# Mutating an antibody Fv against an Iridoviridae glutaredoxin

Target, a glutaredoxin from Iridoviridae: MKKKMSDRKHMLLYYSRHSSICTDLLNNLDQHKGLVELLGLTILSVDSPQARQWLRKHRGDIIKNVPCLEVDYFNRDLQFITGVDDITAYLGL

Starting Fv, numbered sequentially along each chain: VH: EVQLLESGGGLVQPGGSLRLSCAASGFIFDRYWMSWVRQAPGKGLEWVSAIFPYGGLTYYADSVKGRFTISRDNSKNTLYLQMNSLRAEDTAVYYCARLSPLLYYALDLWGRGTLVTVSS VL: QSVLTQPPSVSAAPGQKVTISCSGSSSNIGDDSVSWYQQLPGTAPKLLIYDDSKRPSGIPDRFSGSKSGTSATLGITGLQTGDEADYYCGTDDDDLYDAVFGGGTKLTVL

Here is the predicted structure of the unmutated complex.
């Protein structure tokens, strides 16, 4: 509760349906739905042409590998965390 | 207390336009993909459109592409569907629906729907 | 015509079991997660099953889902008269880049 109100605004997980690593991460998150809701986590599949076009326009080349977690803070620049191990550690899973 | 409430439906002539609204309450709206789904009288469900939490990334069924525009105003917790060049086959109850972030595009919250009738 | 094919109707007596099939293709059910929705008469749809076989909180375990190849199945055991409704499968379609629904199945509890 305090972290979400004082520090983090939103989190966005970039993933691909064709990646078993991403699928495993999503299943782990599904087992922790209370944490996901508290953290304000949303997902975006990079598989569609529409999503890839949006990313090129709004994120450039920052998102090179999935899974990648984007953290939007109230008073800091965006943070990007790449790879399942670092994402899992960051989320406390 | 988590609710979606559609409005703006009504009777319109073919070729006309109509704008639907969906008011969201009881959840943090700008963290969810949102969708419109329609159901013609006596028929099944047909997906219409979806929009990314931040806007700007939109998806449309082929049957409405170029005629309908989905949008959202996150400051007002409201989803919109602008419907232009309406046809008789667009007659349906239009549902506003929320995609859960982890339910793999599953629609976990639905409004009561609003009826759009396009009569010739 | 719906991209996903469901039988138009099924029926069974209270206490019995039914299954409702949903046939698709490799571009939808074969590659993507399947959800199931219940629509009671005169009401909006409600989510029953997501990600092929998972139940949201509040859905009893007598509702089950499974997937094999390009087909999905909703199972309902211990039928109650209140289960009389229309049932829809849904999923993404990779070729259409949109969501698709089955045509719906009317369940009658006799």
């Amino acid at each position: 509760m305090k972290k979400k109100m004082s520090d983090r605004k939103h989190m966005l997980l970039y993933y691909s349906r064709h990646s078993s690593i991403c699928t495993d991460l999503l299943n782990n998150l599904d087992q922790h739905k209370g944490l996901v809701e508290l953290l304000g986590l949303t997902i975006l599949s990079v598989d569609s042409p529409q999503a890839r076009q949006w990313l090129r326009k709004h994120r450039g080349d920052i998102i090179k590998n999935v899974p990648c977690l984007e953290v939007d803070y109230f008073n800091r620049d965006l943070q990007f965390i790449t790879g399942v191990d670092d994402i899992t550690a960051y989320l406390g899973l | 207390e988590v609710q979606l409430l559609e409005s703006g439906g009504g009777l319109v002539q073919p070729g006309g336009s109509l704008r639907l609204s969906c008011a969201a309450s009881g959840f943090i709206f700008d963290r969810y993909w949102m969708s419109w789904v329609r159901q013609a009288p006596g028929k099944g469900l047909e997906w219409v459109s979806a929009i990314f939490p931040y806007g700007g990334l939109t998806y449309y069924a082929d049957s409405v592409k170029g005629r309908f525009t989905i949008s959202r105003d996150n400051s007002k917790n409201t989803l919109y569907l602008q419907m232009n060049s309406l046809r008789a086959e667009d007659t349906a109850v239009y549902y506003c629906a929320r995609l859960s972030p982890l339910l793999y595009y599953a629609l976990d919250l639905w409004g009561r729907g609003t009826l759009v009738t396009v009569s010739s | 015509q719906s991209v996903l094919t469901q039988p138009p109707s099924v029926s069974a007596a209270p206490g019995q079991k039914v299954t409702i099939s949903c046939s698709g293709s490799s571009s939808n059910i074969g590659d993507d997660s399947v959800s199931w929705y219940q629509q009671l008469p005169g009401t909006a749809p409600k989510l029953l099953i997501y990600d092929d076989s998972k139940r949201p909180s509040g859905i009893p375990d007598r509702f089950s889902g499974s997937k094999s190849g390009t087909s999905a199945t909703l199972g309902i055991t211990g039928l109650q008269t209140g289960d009389e409704a229309d049932y829809y499968c849904g999923t993404d379609d990779d070729d259409l880049y949109d969501a698709v629904f089955g045509g719906g199945t009317k369940l009658t509890v006799l």

All structures and mutation effects described here came from computational predictions rather than measurements.

## Heavy-chain W33S

Heavy-chain W33S was predicted to impair binding severely. In CDR-H1, Trp33 had packed against target Leu44 and hydrogen-bonded to the backbone of Ile43. Serine left no reliable binding pose, probably because it was too small to cover this hydrophobic strand. The starting design remained the current lead.

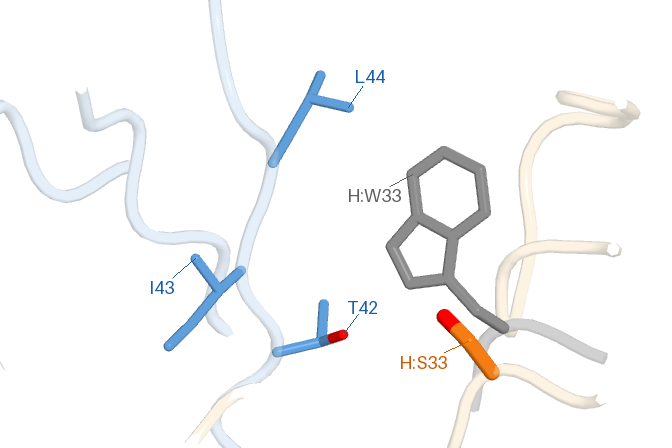
Heavy-chain W33S beside target Thr42, Ile43 and Leu44, with the old side chain gray, the new one orange and target residues blue. Each close-up shows one of several predicted models, with close polar atoms joined by dashes; the text follows the consensus of the predictions, so the two can differ.

## Heavy-chain G56S

The predicted effect of heavy-chain G56S was strongly negative, and it was discarded. Gly56 in CDR-H2 had only grazed target Trp54, so lost contacts hardly explained why the candidate could not be placed with confidence. The loop may have needed a backbone conformation that glycine adopts most easily.

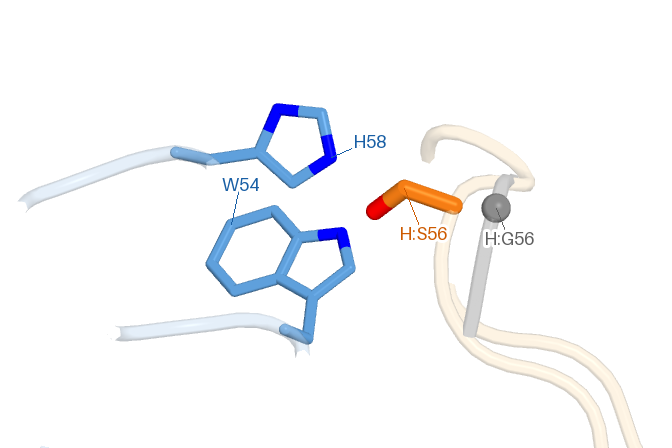
Heavy-chain G56S, overlaid on the earlier pose, near target Trp54 and His58.

## Heavy-chain G55I/Y105F and light-chain D94S

Heavy-chain G55I/Y105F with light-chain D94S was predicted to impair binding and was dropped. Heavy-chain Gly55 had brushed target Trp54, and Tyr105 had brushed Tyr15, Arg17 and Ser45. Light-chain Asp94 had formed a salt bridge with target Arg17. The new pose was uncertain, and crowding by isoleucine could not be separated from loss of the hydroxyl or the charge.

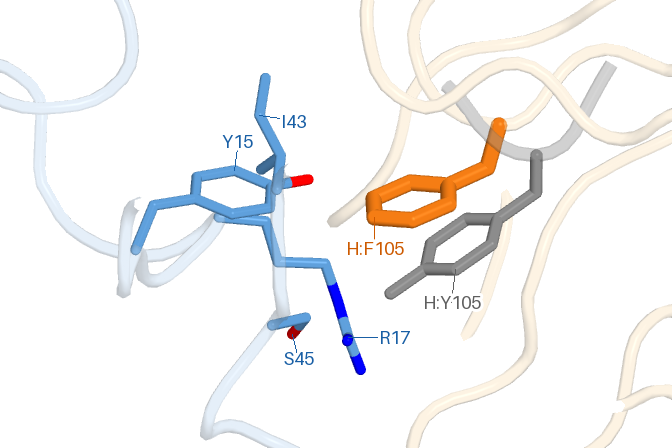
Heavy-chain Y105F near target Tyr15, Arg17, Ile43 and Ser45.

## Light-chain D95A

Light-chain D95A was predicted to improve binding and became the current lead. Asp95 in CDR-L3 had made no stable contact, whereas alanine packed against target Asp47 and formed a backbone-to-backbone hydrogen bond with Ser48. Removing a negative charge near Asp47 plausibly let the loop approach, although light-chain Tyr97 lost its packing against target Pro49.

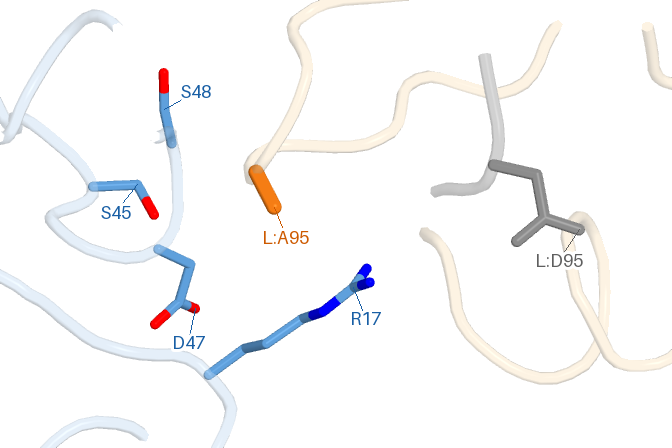
Light-chain D95A near target Arg17, Ser45, Asp47 and Ser48, with the old binder overlaid on the new pose.

## Light-chain K54G

For light-chain K54G, the predicted effect was negative. Lys54 in CDR-L2 had formed a salt bridge with Asp30 on a target helix, and glycine made no lasting contact. A positive charge seemed useful opposite this acidic surface, and the current lead kept its lysine.

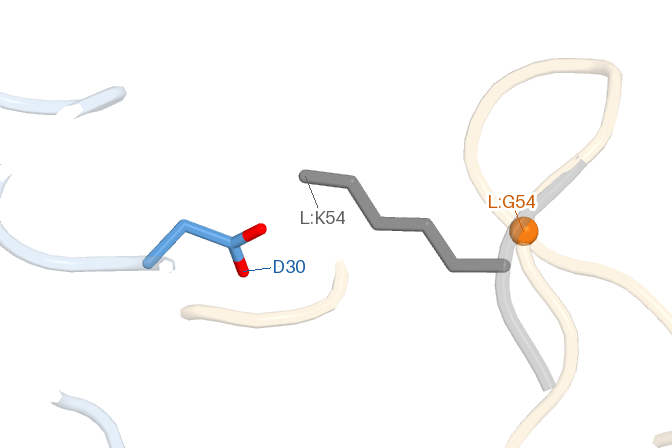
Light-chain K54G near target Asp30.

## Heavy-chain Y59D

Heavy-chain Y59D was predicted to impair binding and was not kept. Tyr59 in CDR-H2 had hydrogen-bonded to target Ser48 and packed against Gln50. The shorter aspartate only skimmed Gln50, and heavy-chain Trp33 also lost its bond to the target Ile43 backbone. Tyrosine's reach and flat ring probably both mattered.

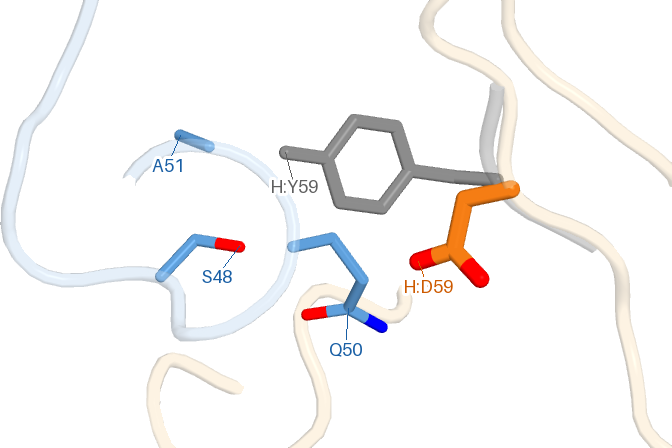
Heavy-chain Y59D near target Ser48, Gln50 and Ala51.

## Heavy-chain G56V/L57I and light-chain Y97W

Combining heavy-chain G56V/L57I with light-chain Y97W had a strongly negative predicted effect, leaving the current lead unchanged. Heavy-chain Leu57 had packed against target Gln50, Ala51 and Trp54, while light-chain Tyr97 had lightly touched Ile43 to Ser45 and Ser48. No dependable pose emerged. Replacing heavy-chain Gly56 was again a suspect, though isoleucine's branching or tryptophan's bulk could also have interfered.

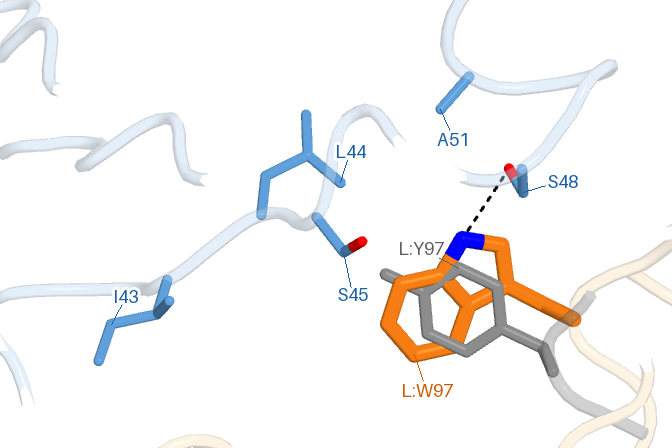
Light-chain Y97W near target Ile43, Leu44, Ser45, Ser48 and Ala51.

## Heavy-chain L103R

Heavy-chain L103R was predicted to improve binding and was carried forward. Leu103 in CDR-H3 had packed against target Ile43. Arginine instead lay against Leu26 and hydrogen-bonded to Asn27. Its long hydrocarbon stem and charged tip apparently suited a helix offering hydrophobic and polar partners side by side.

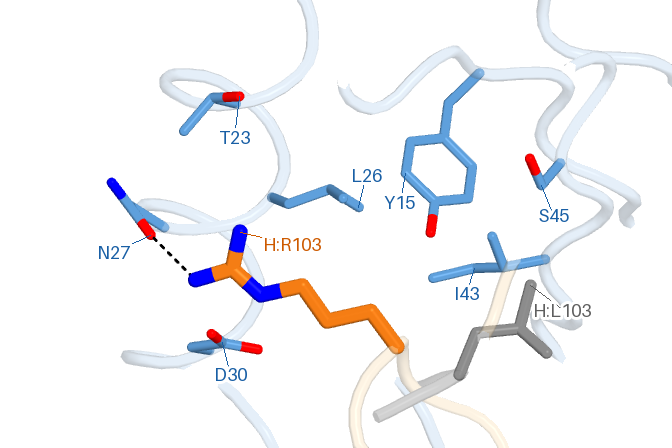
Heavy-chain L103R near target Leu26, Asn27, Asp30 and Ile43.

## Heavy-chain F52Q/R103K

Heavy-chain F52Q/R103K was predicted to impair binding greatly and was set aside. Phe52 in CDR-H2 had covered a hydrophobic patch formed by target Leu12, Leu44 and Trp54, while Arg103 had engaged Leu26 and Asn27. Glutamine removed the aromatic ring, and lysine kept the charge with less hydrogen-bonding capacity. Either could have accounted for the unresolved pose.

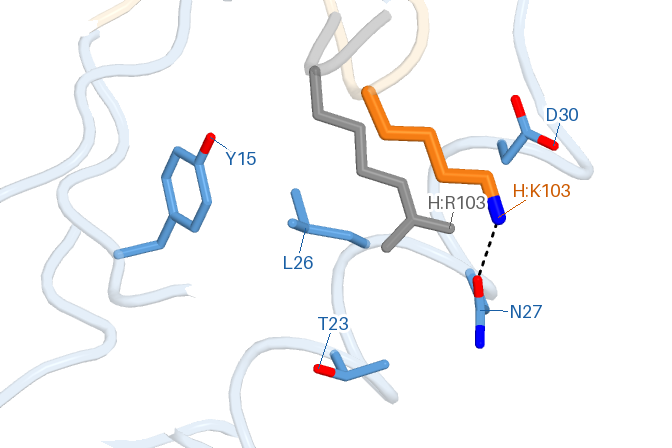
Heavy-chain R103K near target Leu26, Asn27 and Asp30.

## Heavy-chain Y54Q/L57M

A large negative effect was predicted for heavy-chain Y54Q/L57M, so the current lead stood. Tyr54 had hydrogen-bonded to target His10 and packed against His10 and Trp54. Leu57 had nestled among target Leu44, Gln50, Ala51 and Trp54. The candidate had no trustworthy pose, perhaps because flexible side chains reproduced this close fit poorly, but neither mutation was tested alone.

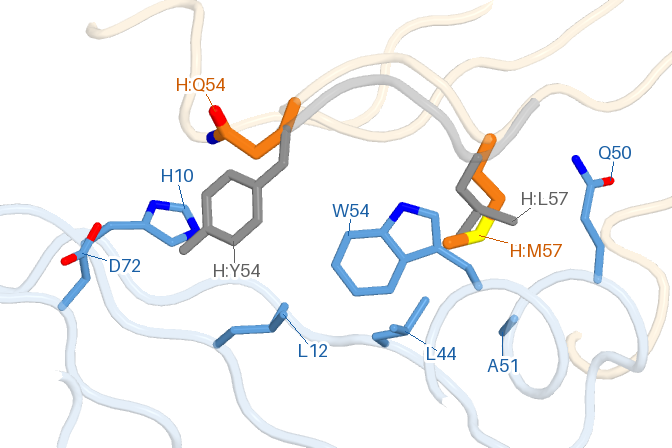
Heavy-chain Y54Q/L57M near target His10, Leu44, Gln50, Ala51 and Trp54.

## Heavy-chain P101Q/L102Y and light-chain D92S

Heavy-chain P101Q/L102Y with light-chain D92S had a positive predicted effect and became the current lead. In CDR-H3, Pro101 had only skirted the target, whereas glutamine packed against Gly40. Leu102 had packed against target Asp30, Lys33 and Val36. Tyrosine packed against Leu26, Asp30, Val36 and Ile43, adding hydrogen bonds to Asp30 and the Leu26 backbone. Light-chain position 92 had no steady partner before or after.

Elsewhere, hydrogen bonds from heavy-chain Trp33 to target Ile43 and from light-chain Tyr50 to target Lys33 disappeared, as did an unfavorable approach of light-chain Asp51 to target Asp30. A closer CDR-H3 fit plausibly drove the gain, though no mutation could be credited individually.

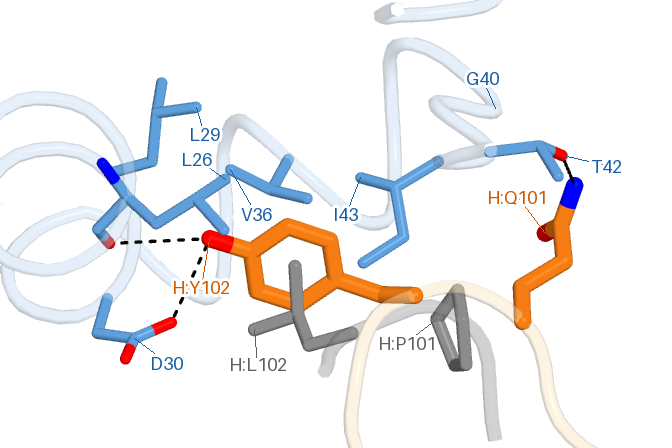
Heavy-chain P101Q/L102Y near target Leu26, Asp30, Val36, Gly40 and Ile43.

## Heavy-chain W33F and light-chain L96Y

Heavy-chain W33F with light-chain L96Y was predicted to improve binding, and both were retained. Trp33 by then only grazed target Thr42 to Leu44, whereas phenylalanine packed against Thr42. In CDR-L3, tyrosine packed against target Ser48, which Leu96 had merely brushed. Heavy-chain Gln101 also gained a hydrogen bond to the target Gly40 backbone and packing against Leu41. Taken with W33S, this suggested that heavy-chain position 33 needed bulk, though not necessarily tryptophan.

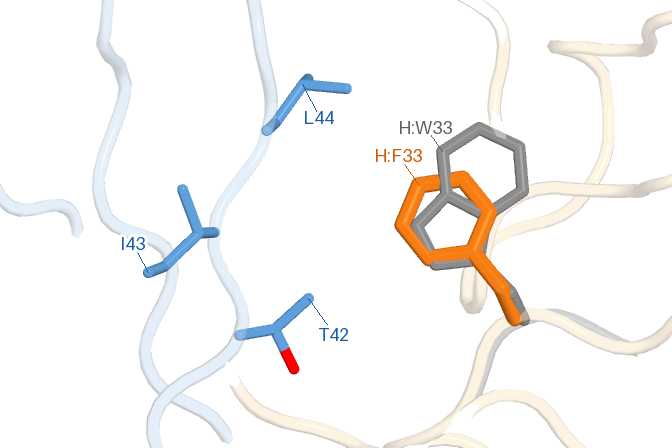
Heavy-chain W33F beside target Thr42, Ile43 and Leu44.

## Light-chain K54R/D94G/D98S

The predicted effect of light-chain K54R/D94G/D98S was positive, making it the current lead. Lys54 had come to sit loosely by target Lys33, whereas arginine formed a salt bridge with Glu37. Gly94 only grazed target Ser45, giving up Asp94's hydrogen bond to Tyr15 and salt bridge with Arg17. Light-chain Asp93 lost its bridge to Arg17 too, and position 98 made no stable contact either way. The new charge pair may have helped, and target Arg17 appeared dispensable in this background.

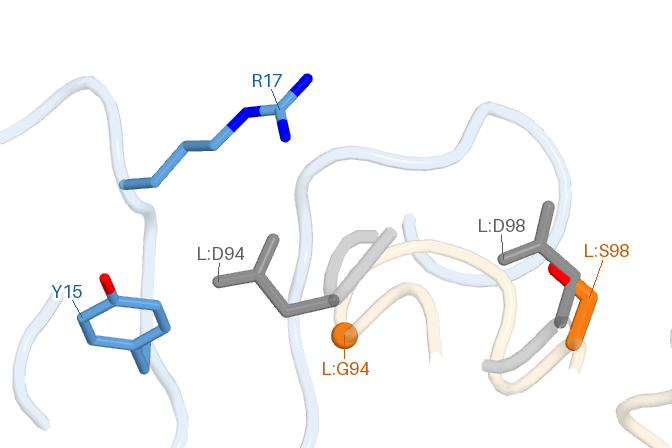
Light-chain D94G/D98S near target Tyr15 and Arg17.

## Heavy-chain R103L

Heavy-chain R103L, a return to the starting residue, was predicted to impair binding sharply and was rejected. Arg103 had packed against target Leu26 and by this stage formed a salt bridge with Asp30. Leucine held no steady contact, and light-chain Arg54 ended up near the like-charged target Lys33. This single change supported the inference that arginine anchored CDR-H3 to the helix.

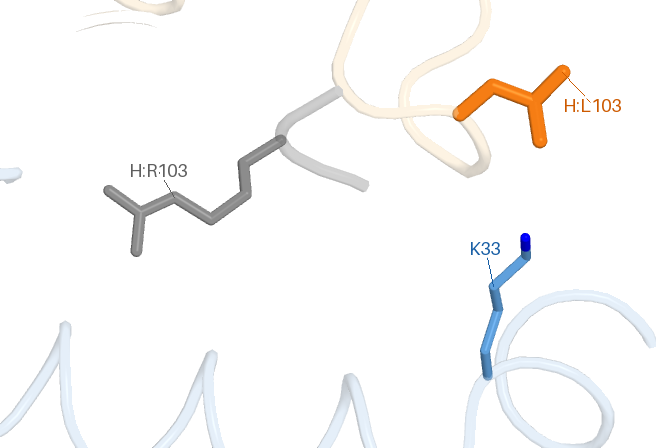
Heavy-chain R103L with target Lys33, the old binder overlaid on the new pose.

## Heavy-chain F52Y/Y102K

For heavy-chain F52Y/Y102K, the predicted effect was strongly negative, and the current lead was kept. Tyr52 preserved phenylalanine's packing against target Leu12, Leu44 and Trp54. Tyr102 had packed against target Leu29, Asp30, Val36, Leu41 and Ile43 with a network of hydrogen bonds, but lysine only brushed Asp30, Glu37 and Ile43. Some contacts appeared elsewhere, while heavy-chain Phe33 lost target Thr42, and heavy-chain Tyr54 and Gly55 lost target Trp54. Lysine in a largely hydrophobic site was the likelier cause, though it was not isolated.

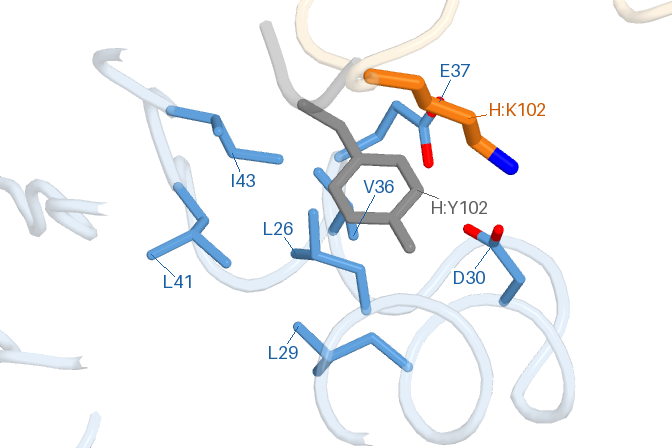
Heavy-chain Y102K near target Leu29, Asp30, Val36, Glu37, Leu41 and Ile43.

## The final design and what the target favors

The best design carried heavy-chain W33F/P101Q/L102Y/L103R and light-chain K54R/D92S/D94G/D95A/L96Y/D98S. It was predicted to bind far better than the start, with a confidently modelled interface.

Final Fv: VH: EVQLLESGGGLVQPGGSLRLSCAASGFIFDRYFMSWVRQAPGKGLEWVSAIFPYGGLTYYADSVKGRFTISRDNSKNTLYLQMNSLRAEDTAVYYCARLSQYRYYALDLWGRGTLVTVSS VL: QSVLTQPPSVSAAPGQKVTISCSGSSSNIGDDSVSWYQQLPGTAPKLLIYDDSRRPSGIPDRFSGSKSGTSATLGITGLQTGDEADYYCGTSDGAYYSAVFGGGTKLTVL

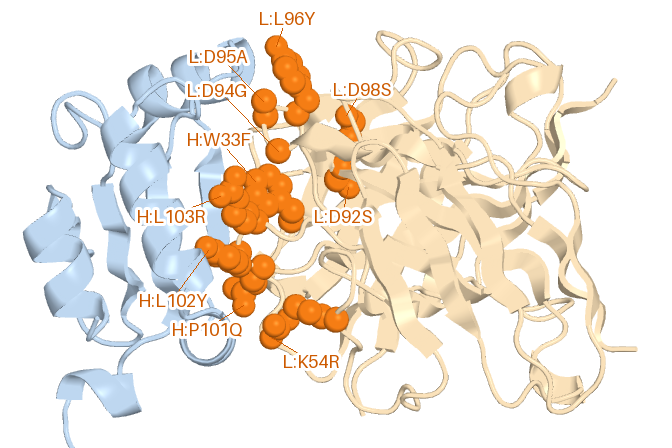
The final complex, with the target pale blue, the binder pale orange and side chains that differ from the start as orange spheres.

The predictions favored hydrophobic coverage of target Leu12, Leu44 and Trp54 by heavy-chain Phe52, Tyr54 and Leu57, with an aromatic ring at heavy-chain position 33 against target Thr42. In CDR-H3, they favored Gln101 bonding to target Gly40 and Thr42, Tyr102 combining packing and hydrogen bonds between the Asp30 helix and Ile43, and Arg103 pairing with Asp30.

Around this core, they favored a basic residue at light-chain position 54, finally arginine opposite target Glu37. Tyrosines at heavy-chain 59 and light-chain 96 covered target Ser48, and light-chain Tyr97 bonded to the target backbone at Ile43 and Ser45. A less acidic CDR-L3 was preferred, most clearly with alanine at position 95 near target Asp47.

The predictions argued against replacing heavy-chain Gly56, shrinking heavy-chain positions 33 or 59 to short polar residues, or removing the charge at heavy-chain 103 or light-chain 54. Less certainly, because those mutations came in combination, they disfavored flexible polar side chains in place of the rings at heavy-chain 52, 54 and 102.